# Changing a minibinder against TsaE, round by round

The target was tRNA threonylcarbamoyladenosine biosynthesis protein TsaE, from unclassified Candidatus Omnitrophota.

Target sequence: MKSFEYLSQSEKETLRLGAELAPYLRWGSIVCLFGDLGSGKTTFTKGIAQGLKINQKKVNSPTFVLLNIYAGKKPLYHFDLYRMEETGEILNIGYEEFLYGDGVAVVEWADKLGDLMPKEYMSVTFVHQDNNNRLIQFEPRGKHYVGMLKKMSQSRGGMKSKIK

Starting binder sequence: SLARAIAALADQGIELTPAEVRELVRALWEAFEDEPPDSQPFPVRLRGGGRAILTPAESDELAERLRRQ

Co-folded model of the target and the binder:
Amino acid sequence: MKSFEYLSQSEKETLRLGAELAPYLRWGSIVCLFGDLGSGKTTFTKGIAQGLKINQKKVNSPTFVLLNIYAGKKPLYHFDLYRMEETGEILNIGYEEFLYGDGVAVVEWADKLGDLMPKEYMSVTFVHQDNNNRLIQFEPRGKHYVGMLKKMSQSRGGMKSKIK
Amino acid sequence: SLARAIAALADQGIELTPAEVRELVRALWEAFEDEPPDSQPFPVRLRGGGRAILTPAESDELAERLRRQ
Repeated sequence: MKSFEYLSQSEKETLRLGAELAPYLRWGSIVCLFGDLGSGKTTFTKGIAQGLKINQKKVNSPTFVLLNIYAGKKPLYHFDLYRMEETGEILNIGYEEFLYGDGVAVVEWADKLGDLMPKEYMSVTFVHQDNNNRLIQFEPRGKHYVGMLKKMSQSRGGMKSKIK
Repeated sequence: SLARAIAALADQGIELTPAEVRELVRALWEAFEDEPPDSQPFPVRLRGGGRAILTPAESDELAERLRRQ
């Protein structure tokens, strides 16, 4: 399976989709988020947090400091690279210990990583549509994430989705 | 409380390695298993000059474990 698309019609649906992905995120999983400002990346991350049993109301994008860490059974390492101007900034925080660590890493504005991009991850792209609609595109990178997406898409057989 | 203990460490300019932060995060979760967290997020200074924002749960047990080190 190379990709999976979901048409989200509300912020609530975007949040639910993140919560539905969370059970498939094993220790050390990496989710990279792409899309314009206000496209639903943070809402999706709140959904992931909810599915990890983390208080999703406390989840906010760490736009100014690059990294928020949320304690939990699987800790959430939430990166937001929107304001990152040089990769030296993420190197200074020792990002590898968190990105390749023992929890779930979620990276907003992951295109900013450039050469630091991980080799294997779940890619999630948010494309604005009309009104409150968002097209949410999952593209797994690496064998583990291909299997993860397959399991998620099969359990969601009644969802608004397209398999490529 | 653990949040106050960690804030005091930050006020003293104490820096943690990323590995120490990961261990702290694990310990925070273990300490709050029976009680929901109510502490405010706070910065943790990282060796190398960076910062991360930690959303802890309050725990006297973790503060005691840190004092033993």

Every structure and every shift in binding described here was predicted by computer, and none was measured.

## Round 1: W29->L/L54->M

W29, in the binder's second helix, lay against target G72 and K73, while L54, in its second strand, touched target I69. With leucine and methionine in their places, the design ranked worse than the start and was dropped. No reliable pose emerged, so the loss could not be traced to either change.

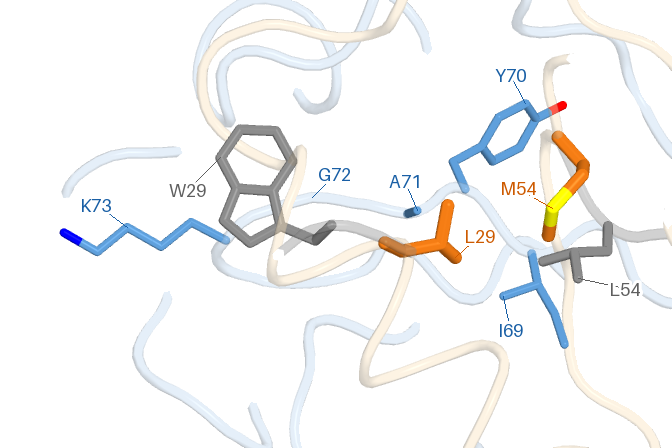
W29->L/L54->M laid onto the earlier pose near target I69, G72 and K73, with old side chains gray, new ones orange and target residues blue. The close-ups each come from a single predicted structure, whose polar contacts are dashed; the text counts only contacts that most of the models share.

## Round 2: S39->L

Binder S39, a loop residue that only grazed target K58, became leucine. This version ranked better and became the best design so far. L39 made no lasting contact with the target, so the contacts did not explain the gain.

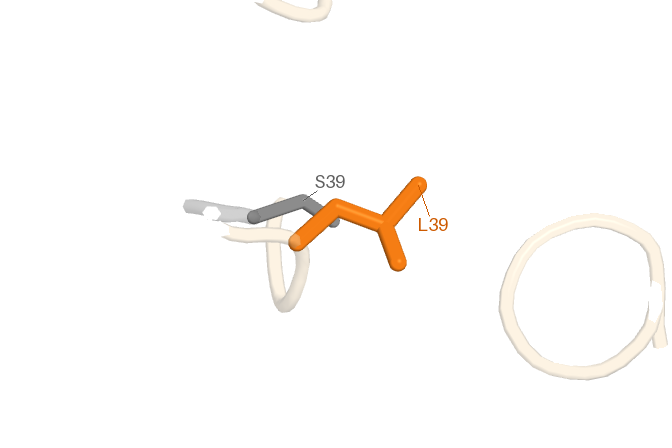
S39->L, with no target residue near enough to be drawn.

## Round 3: I53->F

In the binder's second strand, I53 rested on target V65 and formed backbone hydrogen bonds with target L67 and I69. Phenylalanine here ranked far worse. The binder could no longer be placed with confidence, perhaps because the rigid ring interfered with the pairing of binder and target strands.

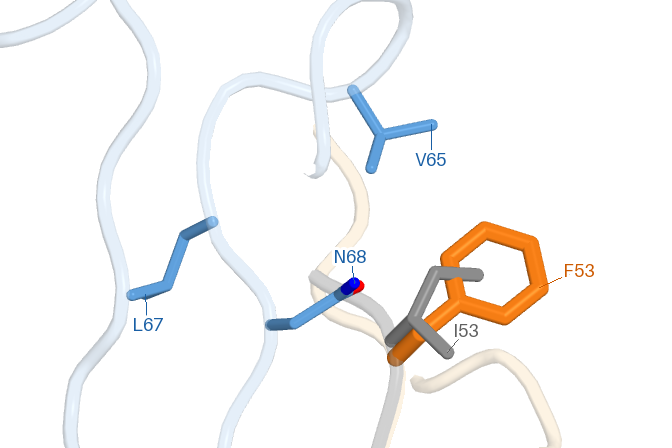
I53->F beside target V65, L67 and N68.

## Round 4: R22->K

R22, in the binder's second helix, formed salt bridges with target E97 and D102 and also touched F98 and G101. Lysine ranked about the same and was not kept. It retained the E97 salt bridge and F98 contact and hydrogen-bonded to the E97 backbone, while binder A52 gained contact with target I69. These additions may have offset the loss of G101 and D102.

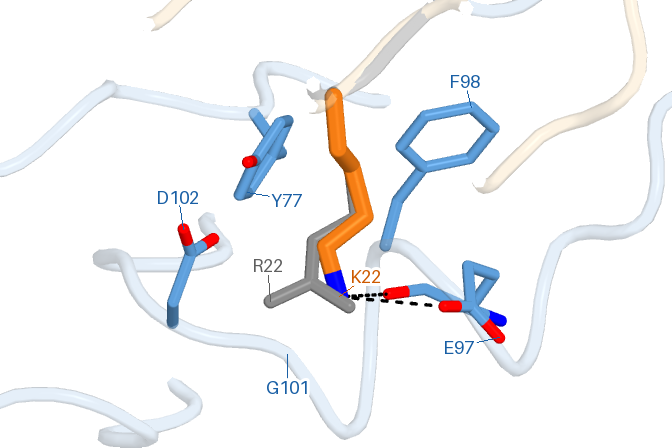
R22->K among target E97, F98, G101 and D102.

## Round 5: W29->Y/L54->V

Tyrosine replaced binder W29, which lay on target G72 and K73, and valine replaced binder L54, which met target I69. The pair ranked better, and both changes were carried forward. The new residues touched the same partners as the old. Valine's preference for strands may have steadied the binding edge, though this round alone could not divide the credit.

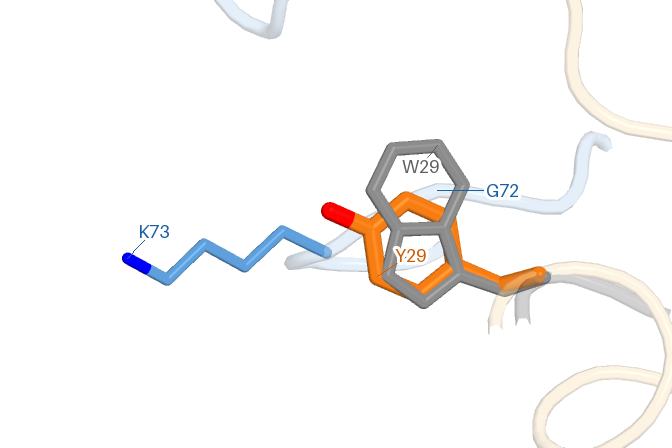
W29->Y against target G72 and K73.

## Round 6: G49->T

Binder G49, in the second strand, made only glancing contact with target N92. Changing it to threonine gave a design that ranked worse. T49 engaged N92 no more firmly, so the cost may have been internal: glycine allows backbone shapes that a branched residue resists.

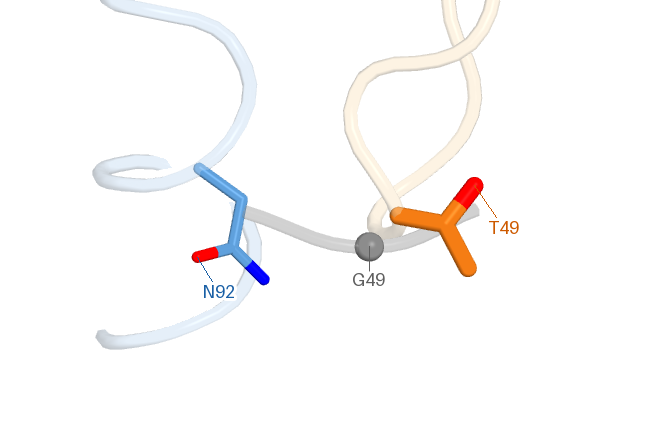
G49->T near target N92, with the old binder laid onto the new pose.

## Round 7: Y29->W

Binder Y29, resting on target G72 and K73, was changed back to tryptophan. The ranking hardly moved, and tyrosine stayed. Either ring covered the same two residues, suggesting that valine at binder position 54 had supplied most of the gain in round 5.

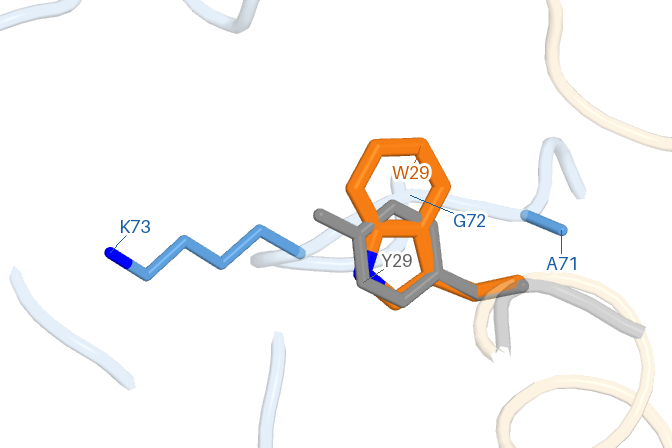
Y29->W beside target A71, G72 and K73.

## Round 8: A19->E/Y29->K

In the binder's second helix, A19, which brushed target E97, became glutamate, and Y29, on target G72 and K73, became lysine. The result ranked far worse than the best design so far. The contacts persisted, but each change put like charges near each other, binder E19 by target E97 and binder K29 by target K73, making repulsion a plausible cause.

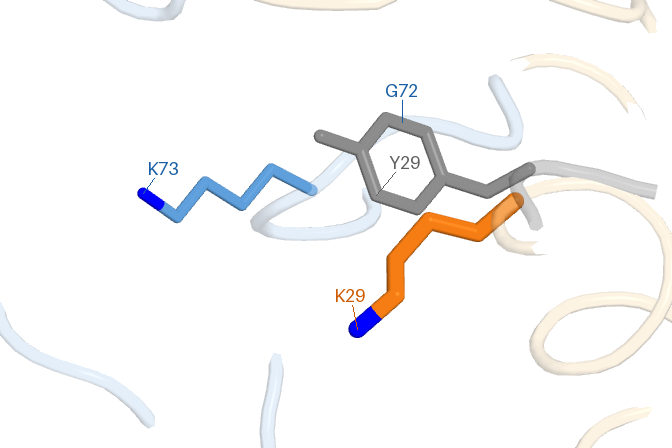
Y29->K next to target G72 and K73.

## Round 9: R26->K/Y29->K

Lysines replaced binder R26, a second-helix residue then without a stable target partner, and Y29, which covered target G72 and K73. This pair also ranked far worse. K26 found no steady partner, K29 kept the ring's neighbors, and binder A57 gained contact with target I54. Shared with round 8, Y29->K was the likelier culprit, although it was never tested alone.

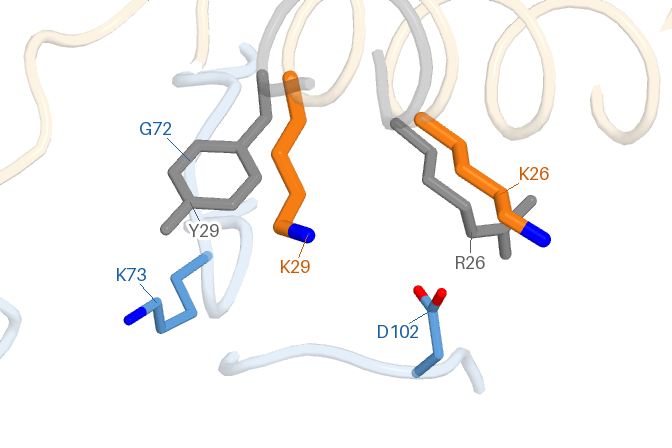
R26->K/Y29->K with target G72, K73 and D102.

## Round 10: A57->M

A57, in a binder loop, sat against target A71. Methionine ranked about level with it and was set aside. The longer side chain still reached only A71, so its extra bulk apparently added little useful packing.

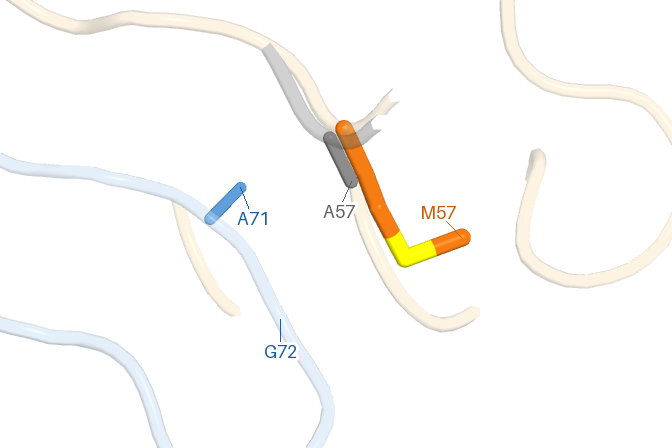
A57->M near target A71 and G72.

## Round 11: R22->K

Lysine was tried again at binder R22, which now touched target E97 and F98 and formed salt bridges with E97 and D102. Once more the design ranked about the same, and arginine remained. K22 traded the D102 salt bridge for a hydrogen bond to the E97 backbone, and binder A52 picked up target I69, seemingly an even exchange.

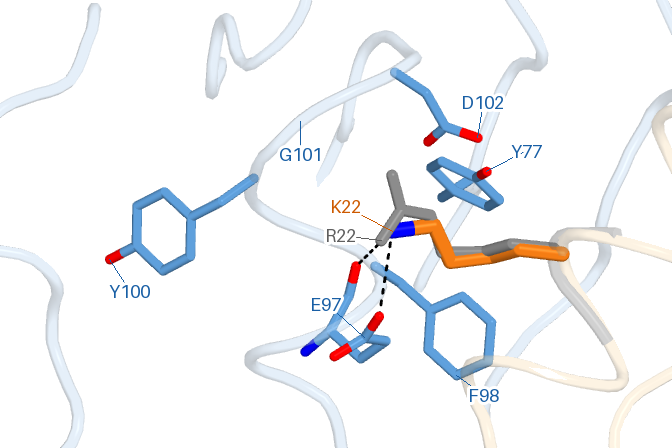
R22->K with target E97, F98, Y100, G101 and D102.

## Round 12: R22->K/L46->F

Binder R22, paired with target E97 and D102, became lysine, while L46, in the binder's first strand against target I93, became phenylalanine. The variant ranked neither better nor worse, and neither change was kept. K22 held both salt bridges, and F46 reached target F98 as well as I93. Binder A52 met target I69, and binder E58 hydrogen-bonded to target N55. Added contacts alone evidently did not ensure stronger predicted binding.

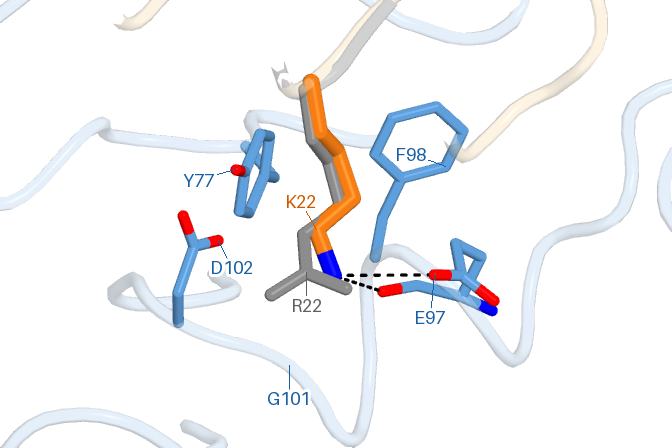
R22->K near target Y77, E97, F98 and D102.

## Round 13: Y29->F/I53->R

Phenylalanine replaced binder Y29, on target G72 and K73, and arginine replaced binder I53, on target V65. Together they ranked on a par with the best design so far, which stood. F29 kept both partners, hinting that the hydroxyl was dispensable. R53 preserved the strand pairing but left V65 to touch and hydrogen-bond with target N68, and binder G50 gained a backbone hydrogen bond with target N92. Flexibility may have let arginine fit where phenylalanine had not.

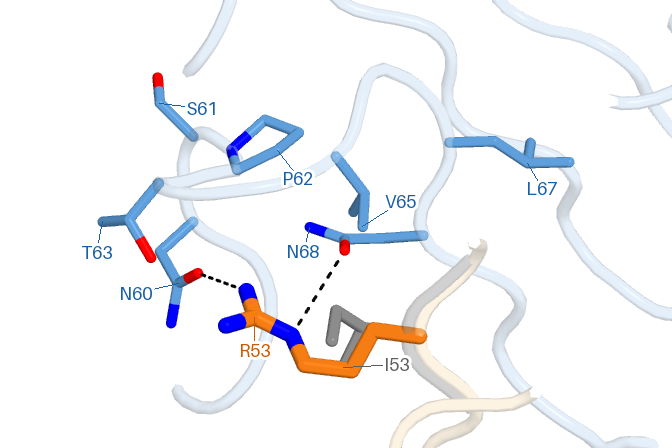
I53->R with target residues including V65, L67 and N68.

## Round 14: P18->D/A19->E

P18, in the binder's second helix, nestled against target G94, E97 and F98, and binder A19 skimmed E97. Making them aspartate and glutamate produced a design that ranked far worse. It had no dependable pose. Placing acids beside target E97 while removing proline's nonpolar ring probably disrupted this patch.

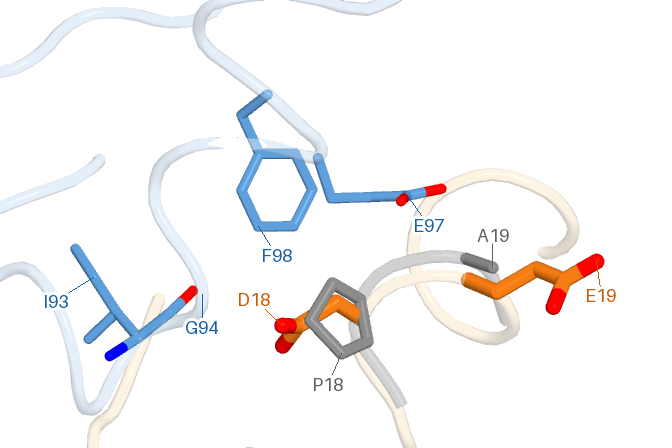
P18->D/A19->E by target I93, G94, E97 and F98.

## Round 15: L46->I

Binder L46, touching target I93, became isoleucine. The ranking was essentially unchanged, so leucine stayed. I46 reached both I93 and F98, and binder G50 formed a backbone hydrogen bond with target N92. The site seemed to accept several hydrophobic shapes.

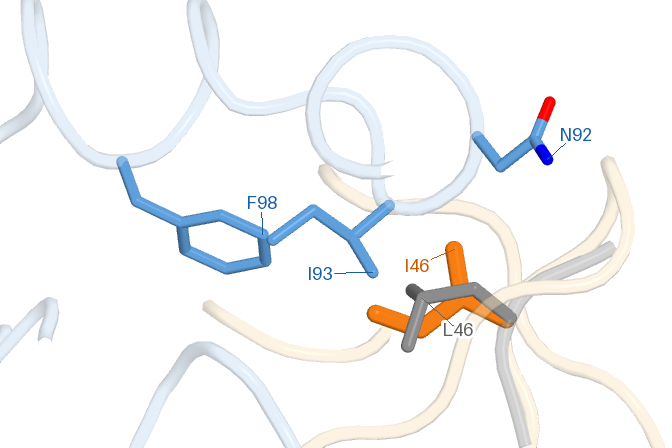
L46->I beside target N92, I93 and F98.

## Round 16: T55->F

In the binder's second strand, T55 touched target K58 and Y70 and made backbone hydrogen bonds with target I69 and A71. Phenylalanine ranked better and was carried forward. It preserved all of these interactions and added target N68. The broad ring probably covered Y70 and the nonpolar stem of K58 more fully than threonine could.

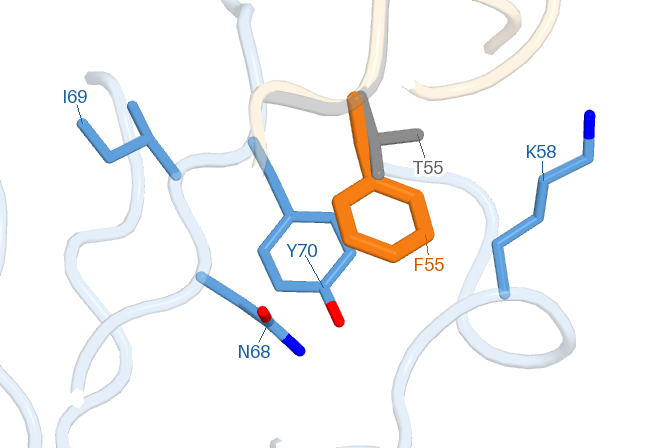
T55->F among target K58, N68, I69 and Y70.

## Round 17: V54->Y

Binder V54, by now only lightly touching target I69, became tyrosine. The design ranked far worse. Y54 pressed on target I69 and A71, but binder V25 lost its own contact with A71. The large ring may have crowded the binder's second helix away from the target.

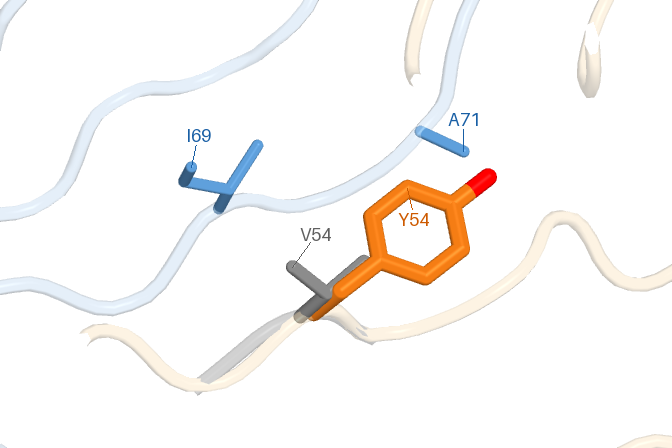
V54->Y against target I69 and A71.

## Round 18: L46->F/A57->P

Phenylalanine replaced binder L46, on target I93, and proline replaced binder A57, on target A71. This combination ranked better, and both changes were kept. F46 added target F98, P57 stayed on A71, and L66 in the binder's third helix gained contact with target N55. Proline may have stiffened the loop while phenylalanine filled out the hydrophobic patch. F46 had brought no gain alongside K22 in round 12, but neither change here was tested alone.

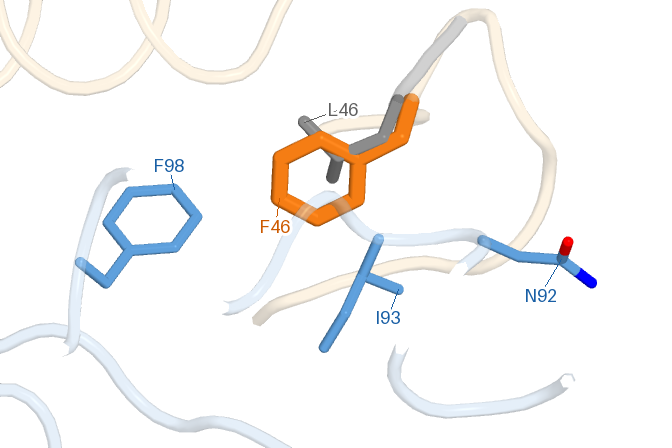
L46->F beside target N92, I93 and F98.

## The resulting design

The best design overall came from round 18 and carried W29->Y/S39->L/L46->F/L54->V/T55->F/A57->P. It ranked far better than the start, and its interface was predicted with confidence.

Final binder sequence: SLARAIAALADQGIELTPAEVRELVRALYEAFEDEPPDLQPFPVRFRGGGRAIVFPPESDELAERLRRQ

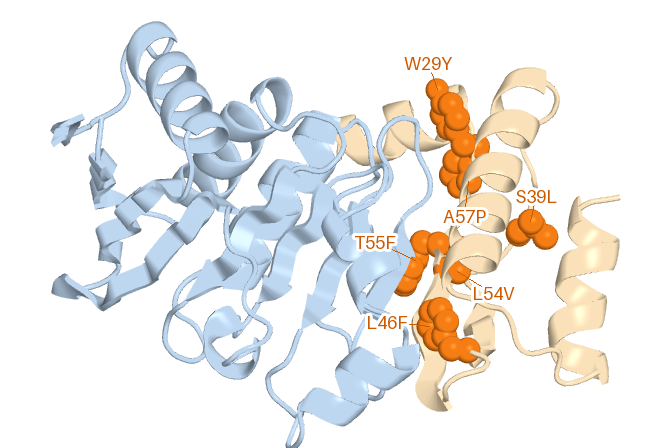
The whole final complex, with the target pale blue, the binder pale orange and side chains that differ from the start as orange spheres.

## What this target wants from a binder

The predictions favored a binder strand whose backbone, at positions 53 and 55, paired with target L67, I69 and A71. Along it they preferred compact valine at 54 and phenylalanine at 55, against target K58, N68 and Y70. Isoleucine suited 53, and arginine was tolerated there alongside F29.

On the binder's second helix, they favored designs with nonpolar P18 and V21 against target F98, V25 against target I69, A71 and P75, a positive charge at 22 for target E97 and D102, and an aromatic ring at 29 over target G72 and K73. Hydrophobic side chains at binder position 46 suited target I93 and F98. Binder F46 and P57 helped as a pair, and L39 helped without a steady contact.

The predictions argued against phenylalanine at binder position 53, tyrosine at 54 and threonine in place of G49. They also disfavored the combinations that put leucine or lysine at 29, or acidic residues at 18 and 19 near target E97.